# Designing a helical minibinder against a ribosomal subunit interface protein

This site on the ribosomal subunit interface protein from the Parcubacteria group asks a binder to handle several kinds of chemistry at once. A helical stretch rich in lysine and arginine runs beside β-strands that offer backbone hydrogen bonds, with leucines and aromatic rings in between. A partner has to cover that nonpolar surface while leaving the charges and backbone groups around it either paired or solvated. Nothing here is measured: the structures and the effects on binding are all predictions.

Target sequence: MNLQIHNHNFDLTESFQEYLQMRFDSLEKYQEKIIYCKVELSRDQKHQKGEVYTVEAHLGLPNKNTLTVRETHSDARAAVDLVQDKLARQLRKFKDKYTSKARKKNKYFKSLKFWSKKE

Starting binder, 68 residues: QLSDEEIDDITDRIVTNVTDAVVDAIEESGLEQQLSDEEIENIIESAIWTAINIANEIENAAEAAAQQ

In the starting model, the binder's first helix follows target Lys93, Lys97 and Lys101. Its second helix sets Ile48, Trp49 and Ile52 around target Phe94, while binder Asn53 and Asn56 hydrogen-bond to the strand backbone. Each step makes one substitution in the best design so far and is compared with that design.

1. N42D leaves predicted affinity about the same. Binder Asn42, on the second helix, hydrogen-bonds to Asn63 in a target loop. Aspartate stays in contact without that bond, and the hydrogen bonds from binder Glu45 to target Asn63 and from binder Thr16 to target Lys97 also disappear. These links seem to be worth little, perhaps because water replaces them easily. The starting design stays.

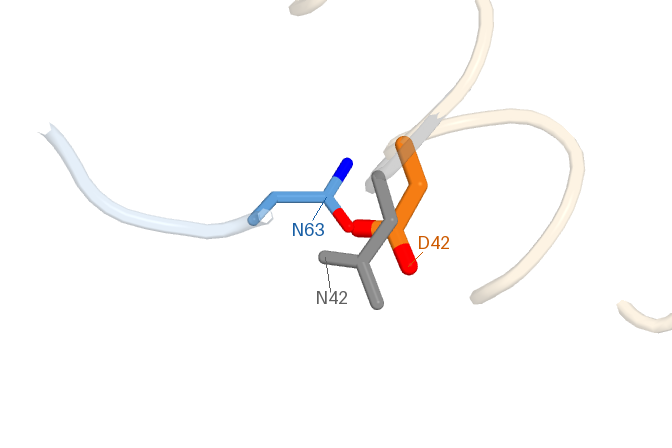
N42D beside target Asn63, with the old side chain in gray, the new one in orange and the target in blue. In every panel, a dashed line is a polar contact in that particular model; a bond that most other predictions lack is treated as absent in the text.

2. E45S is predicted to be harmless, with no real gain, and is not kept. Binder Glu45 lies against target Phe94 and hydrogen-bonds to target Asn63. Serine keeps the ring contact and gives up the bond, while binder Asn42 settles against Asn63. Neither the length nor the charge of glutamate appears necessary here.

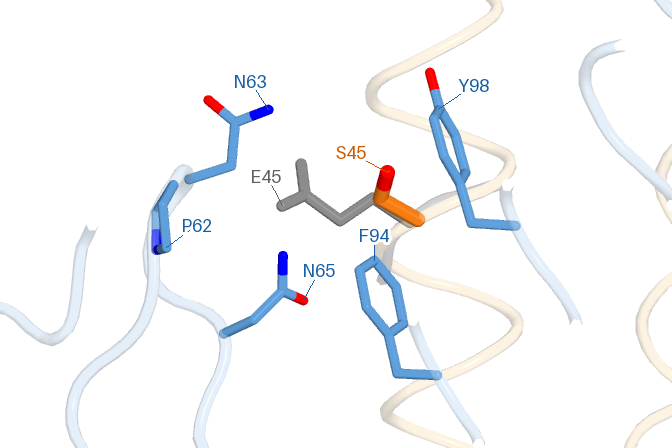
E45S with target Pro62, Asn63, Asn65, Phe94 and Tyr98.

3. N53W is predicted to weaken binding greatly and is discarded. Binder Asn53, in the middle of the second helix, hydrogen-bonds to the backbone of target Thr66 and Thr68. The variant cannot be placed reliably on the target, so its contacts are unknown. A bulky indole probably cannot fit against the strand and satisfy it as a compact amide does.

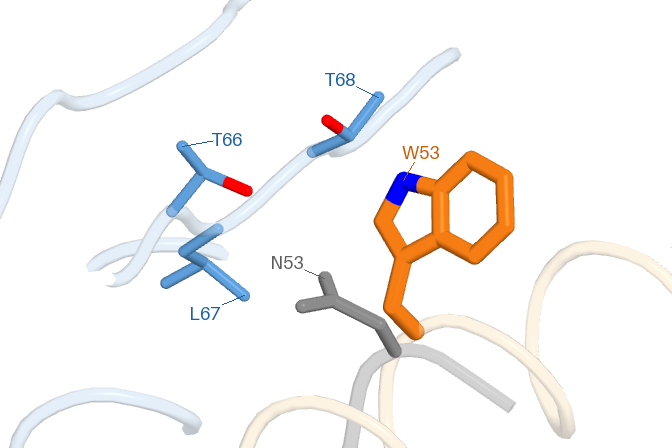
N53W laid onto the earlier design's pose, beside target Thr66, Leu67 and Thr68.

4. E45W comes out behind in the prediction and is dropped. Tryptophan still meets target Phe94, but the bond to target Asn63 goes and the binder moves. Binder Asp8 and Glu57 gain salt bridges to target Arg89 and Arg70, while binder Thr16, Asp20 and Ile44 lose target Lys97, Lys101 and Tyr98, respectively. Since serine gives up the same Asn63 bond at no evident cost, the ring's bulk is the likelier problem.

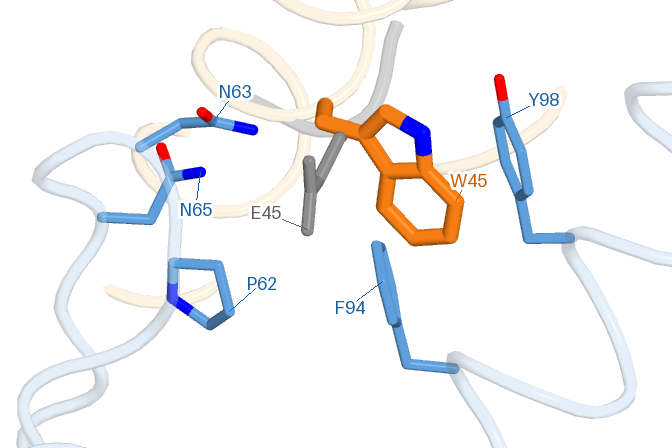
E45W among target Pro62, Asn63, Asn65, Phe94 and Tyr98.

5. N53F is strongly disfavored by the calculation, and binder Asn53 stays. A phenyl ring has no donor or acceptor to replace the amide's bonds to the backbone of target Thr66 and Thr68. As with tryptophan, no trustworthy arrangement of the complex emerges. Bulk and lost hydrogen bonding are both plausible causes, and these aromatic variants cannot separate them.

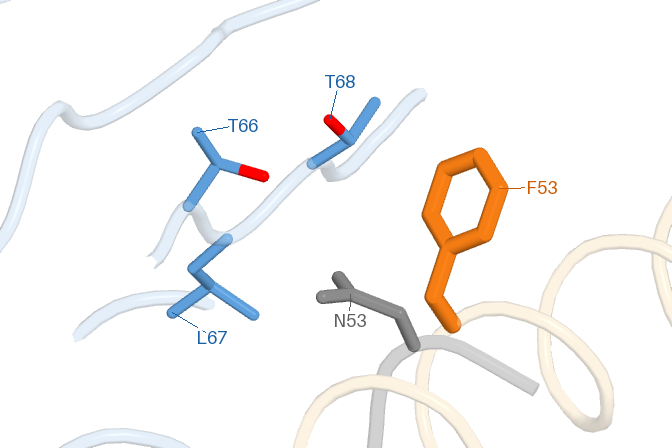
N53F superimposed on the earlier design's pose, with target Thr66, Leu67 and Thr68.

6. With N53T, predicted affinity decreases, though less than with the aromatic residues. The threonine still hydrogen-bonds to the backbone of target Thr66 and Thr68. Elsewhere, binder Asp4 and Ile7 pick up target Arg89 and Lys86, but binder Thr16 and Ile48 lose target Lys97, and binder Glu45 loses its bond to target Asn63. The shorter side chain may reach the strand only at some cost to the rest of the fit. It is not kept.

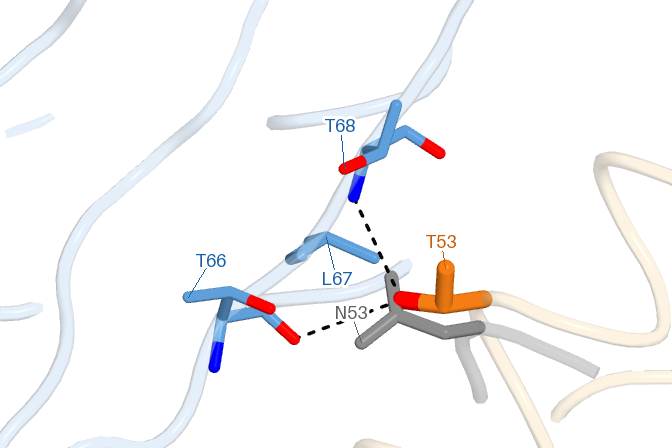
N53T next to target Thr66, Leu67 and Thr68.

7. I48L makes no appreciable difference to the prediction, so the starting design remains the best so far. Either isomer at this second-helix position rests against target Phe94, Lys97 and Tyr98. Binder Val15 loses its contact with Lys97, and binder Asn42 and Glu45 lose their bonds to target Asn63. The aromatic patch seems to accept a nonpolar side chain of this size with either branching pattern.

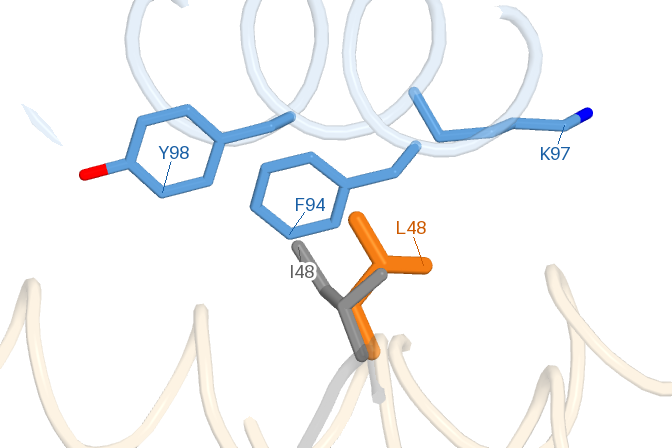
I48L with target Phe94, Lys97 and Tyr98.

8. V23I is predicted to strengthen binding and gives the new best design so far. Binder Val23, on the first helix, has no consistent target contact, whereas isoleucine reaches target Lys105 and Phe109. The binder repositions: its Asp20 trades target Lys101 for Lys105, and its Asp8 and Glu32 form salt bridges with target Arg89 and Lys113. Binder Thr16 and Ile48 let go of target Lys97. The added carbon plausibly extends nonpolar contact along the target helix, although the new charge pairs may share in the gain.

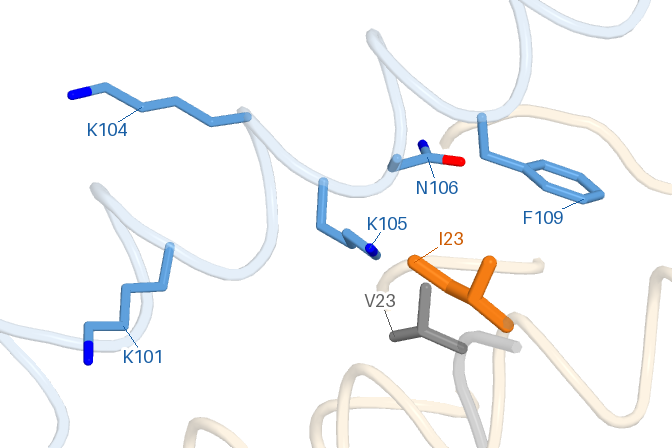
V23I with target Lys101, Lys104, Lys105, Asn106 and Phe109.

9. L35G, made on the V23I design, is predicted to be harmful and is dropped. Binder Leu35 sits in the loop between the helices and makes a backbone hydrogen bond to target Lys110. Glycine keeps no lasting contact, and the binder shifts so that its Ile23 leaves target Lys105 and Phe109 and its Asp20 returns to target Lys101. Glycine has the same backbone bonding groups, so the cause may be a looser loop that no longer positions this end of the binder.

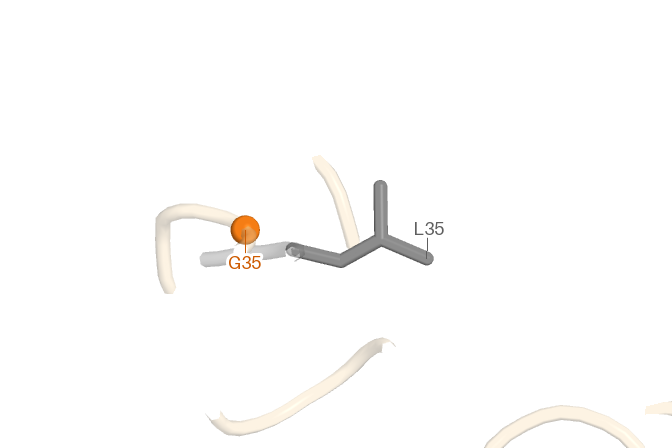
L35G, with no target residue near enough to be drawn.

10. D37T comes out about level in the prediction and is not adopted. Binder Asp37, at the start of the second helix, forms a salt bridge with target Lys110, which threonine only grazes. The pairing of binder Glu32 with target Lys113 goes too. Such peripheral salt bridges to flexible lysines probably contribute little.

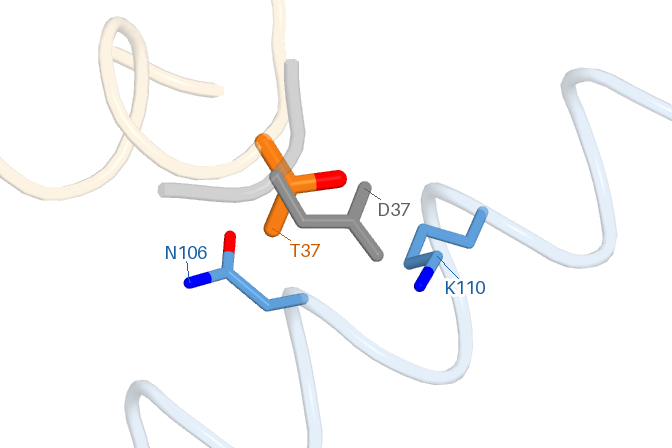
D37T near target Asn106 and Lys110.

11. S46A is predicted to be neutral, and serine stays. Binder Ser46 hydrogen-bonds to target Asn65, while alanine, lacking the hydroxyl, makes only glancing contact. Binder Glu32 again loses target Lys113. Like the bonds to target Asn63, this side-chain hydrogen bond appears dispensable.

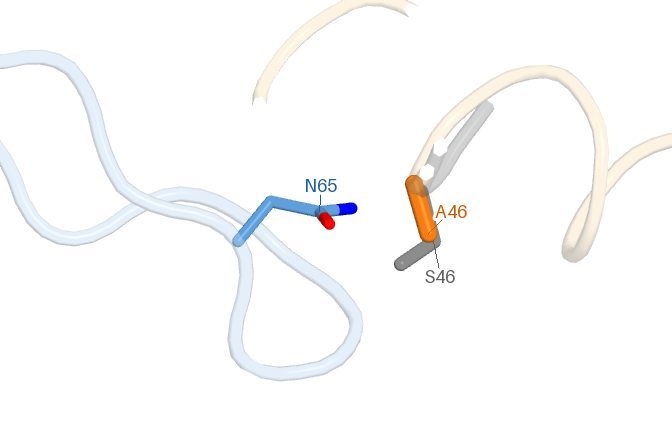
S46A beside target Asn65.

12. N42E has essentially no effect on predicted affinity and is not carried forward. Glutamate lies against target Asn63 without the hydrogen bond that binder Asn42 makes. Together with N42D, this suggests that the position tolerates an acid of either length and gains nothing from it.

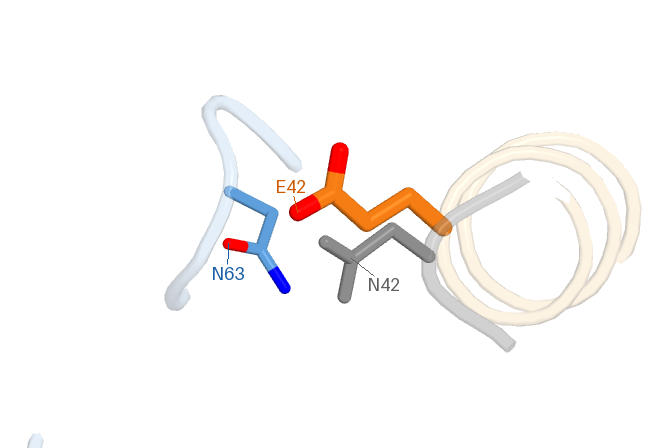
N42E beside target Asn63.

13. With E41Q, predicted affinity decreases sharply, so glutamate is retained. Binder Glu41, early in the second helix, has a backbone hydrogen bond with target Tyr98 and rests against target Arg103. Glutamine hydrogen-bonds to Tyr98 but loses Arg103, and the binder moves. Its Asp8 loses target Arg89, its Glu27 leaves target Phe109, its Asp20 switches from target Lys105 to Lys101, and its Glu32 finds target Lys107 and Tyr108. The two side chains are nearly the same shape, which suggests that negative charge here helps set the binder's position on this basic surface.

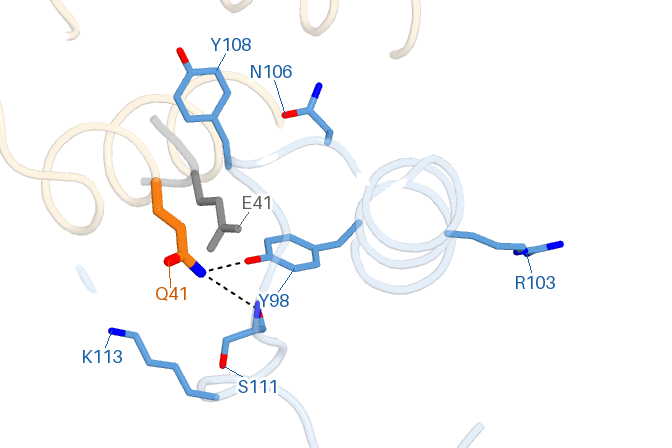
E41Q with target Tyr98, Arg103, Asn106, Tyr108, Ser111 and Lys113.

14. N53V falls far behind in the prediction and is discarded. Valine's side chain cannot hydrogen-bond to the backbone of target Thr66 and Thr68, and the calculation finds no dependable placement for the variant. Threonine has almost the same shape, keeps those bonds and suffers less, albeit in the starting design. Across the variants at binder position 53, bonding to the strand therefore seems to matter beyond simply being small.

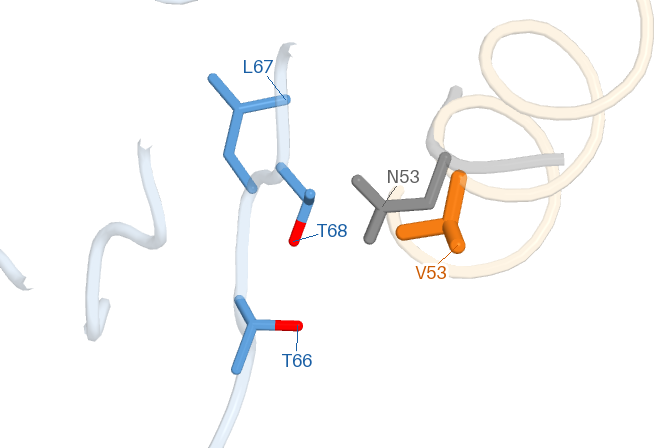
N53V laid onto the earlier design's pose, next to target Thr66, Leu67 and Thr68.

15. D8L is predicted to weaken binding and is not kept. Binder Asp8, early in the first helix, forms a salt bridge with target Arg89 and lies against target Lys93. Leucine only brushes them. It apparently gives up a useful charge pair without burying enough nonpolar surface to compensate.

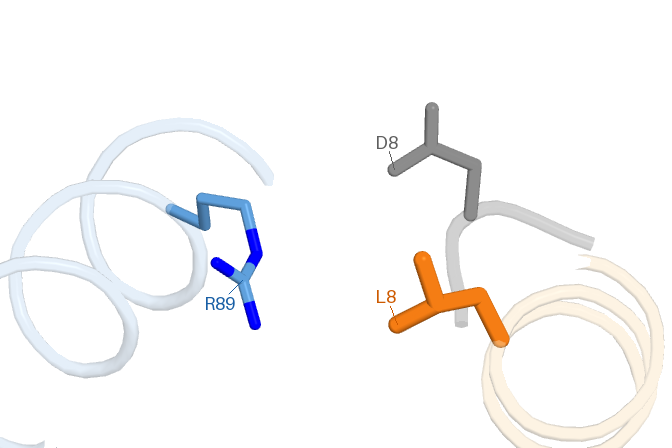
D8L near target Arg89, with the old binder laid onto the new pose.

16. I26R is heavily disfavored by the calculation and is dropped. Binder Ile26, late in the first helix, has only marginal contact with target Phe109, and arginine finds no stable target partner. As the binder moves, its Ile48 gains target Lys97 and its Ile52 gains target Lys93 and Phe94. Meanwhile binder Asp12 and Asp37 lose salt bridges to target Lys93 and Lys110, and binder Glu32 leaves Phe109. The direct contacts do not explain so large an effect; arginine may disturb the binder's own packing or be repelled by the basic target.

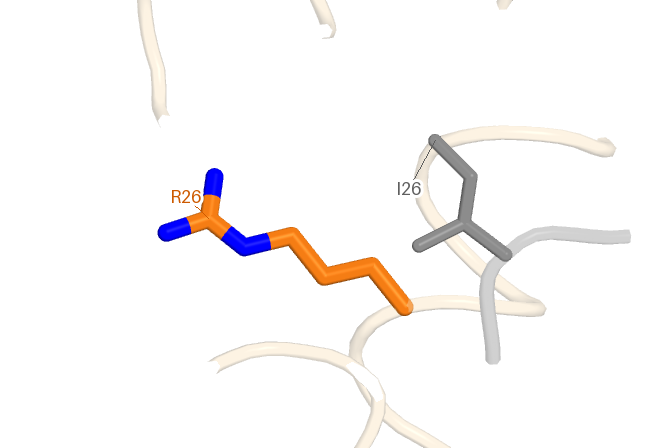
I26R with the old binder laid onto the new pose and no target residue close enough to show.

17. V15I is favored by the calculation and joins V23I in the best design so far. Binder Val15, midway along the first helix, contacts target Lys97 and Tyr98, whereas isoleucine lies against target Lys93 and Lys97. Binder Ile40 also gains target Phe109, while binder Glu32 loses target Lys113. Lysine has a long hydrocarbon stem beneath its charge, and the slightly larger side chain probably covers these stems better.

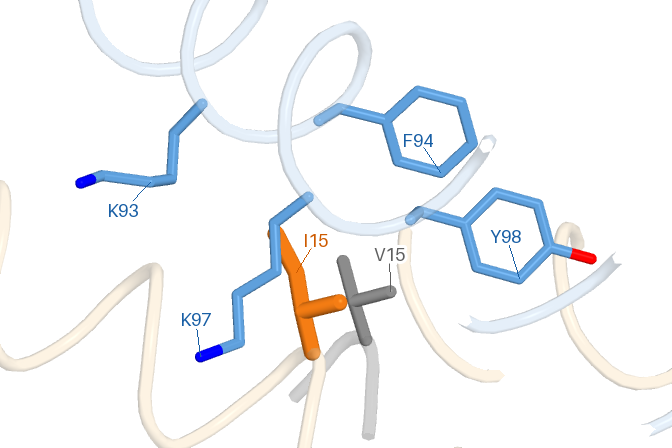
V15I with target Lys93, Phe94, Lys97 and Tyr98.

18. E63Q leaves predicted binding much as it is and is not adopted. Binder Glu63, near the end of the second helix, sits close to the like charge of target Glu71. Glutamine removes that apparent repulsion and makes little contact itself. Binder Asn60 gains contact with target Arg70, while binder Ile40 loses target Phe109. Water may already screen the acids, or the small changes may cancel.

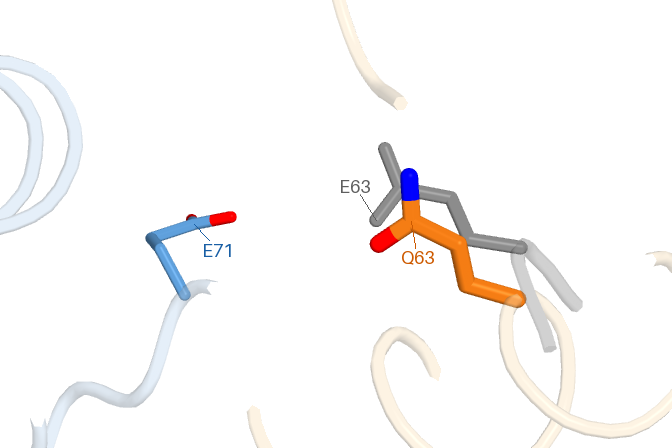
E63Q beside target Glu71.

19. T19D is predicted to be very harmful and is rejected. Binder Thr19, on the first helix, rests against target Lys101, and aspartate keeps that contact and adds a salt bridge. Binder Asp8 also gains a salt bridge to target Lys93, and binder Ile48 and Ile52 gain target Lys97 and Gln90, while binder Asp4 and Asp12 lose contact with target Arg89 and Lys93. These exchanges do not account for the large drop. Partly burying a carboxylate may cost more than the salt bridge repays, or aspartate may destabilize the helix.

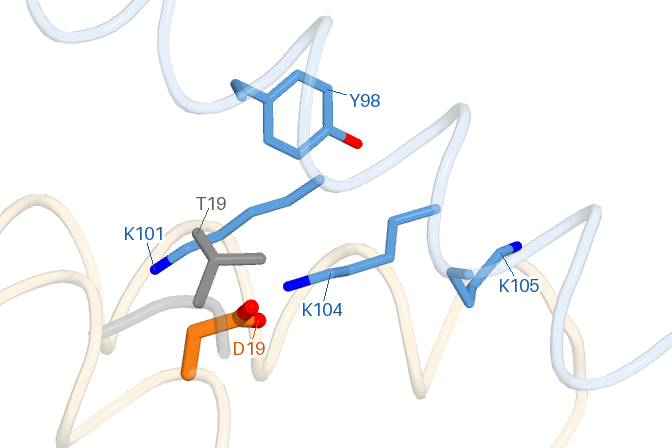
T19D with target Tyr98, Lys101, Lys104 and Lys105.

The best design overall carries V15I and V23I. It comes out far ahead of the starting design in the prediction, and its interface is modelled with confidence.

Final binder: QLSDEEIDDITDRIITNVTDAVIDAIEESGLEQQLSDEEIENIIESAIWTAINIANEIENAAEAAAQQ

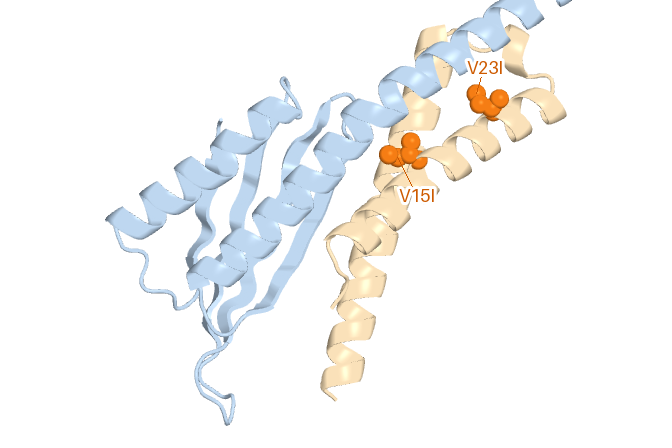
The final complex, with the target in pale blue, the binder in pale orange and the substituted side chains, Ile15 and Ile23, as orange spheres.

The predictions favor a binder that hydrogen-bonds to the target's strand backbone and covers the nonpolar patch beside it. On the second helix, binder Asn53 is preferred to every replacement tried, apparently because its compact amide suits the backbone of target Thr66 and Thr68. Binder Asn56 and Asn60 continue that bonding along the strand, and binder Trp49 sits among target Leu61, Leu67, Leu91 and Phe94, although no substitution tests these three. Binder position 48 takes isoleucine or leucine against target Phe94 and Tyr98.

Along the target's basic helix, the predictions favor modestly larger nonpolar side chains, with isoleucine at binder positions 15 and 23 lying against lysines. They also favor keeping the binder's acids at positions 8 and 41, threonine at 19, isoleucine at 26 and leucine in the loop at 35. Binder positions 37, 42, 45, 46 and 63 each give up a polar contact or a charge with little predicted effect.

The changes to avoid in the binder are aromatic or purely nonpolar residues at 53, tryptophan at 45, glycine at 35, arginine at 26, aspartate at 19 and loss of the acid at 8 or 41. Even on so positive a target, an added salt bridge does not guarantee higher predicted affinity, and the predicted gains here each come from adding a single carbon to a valine.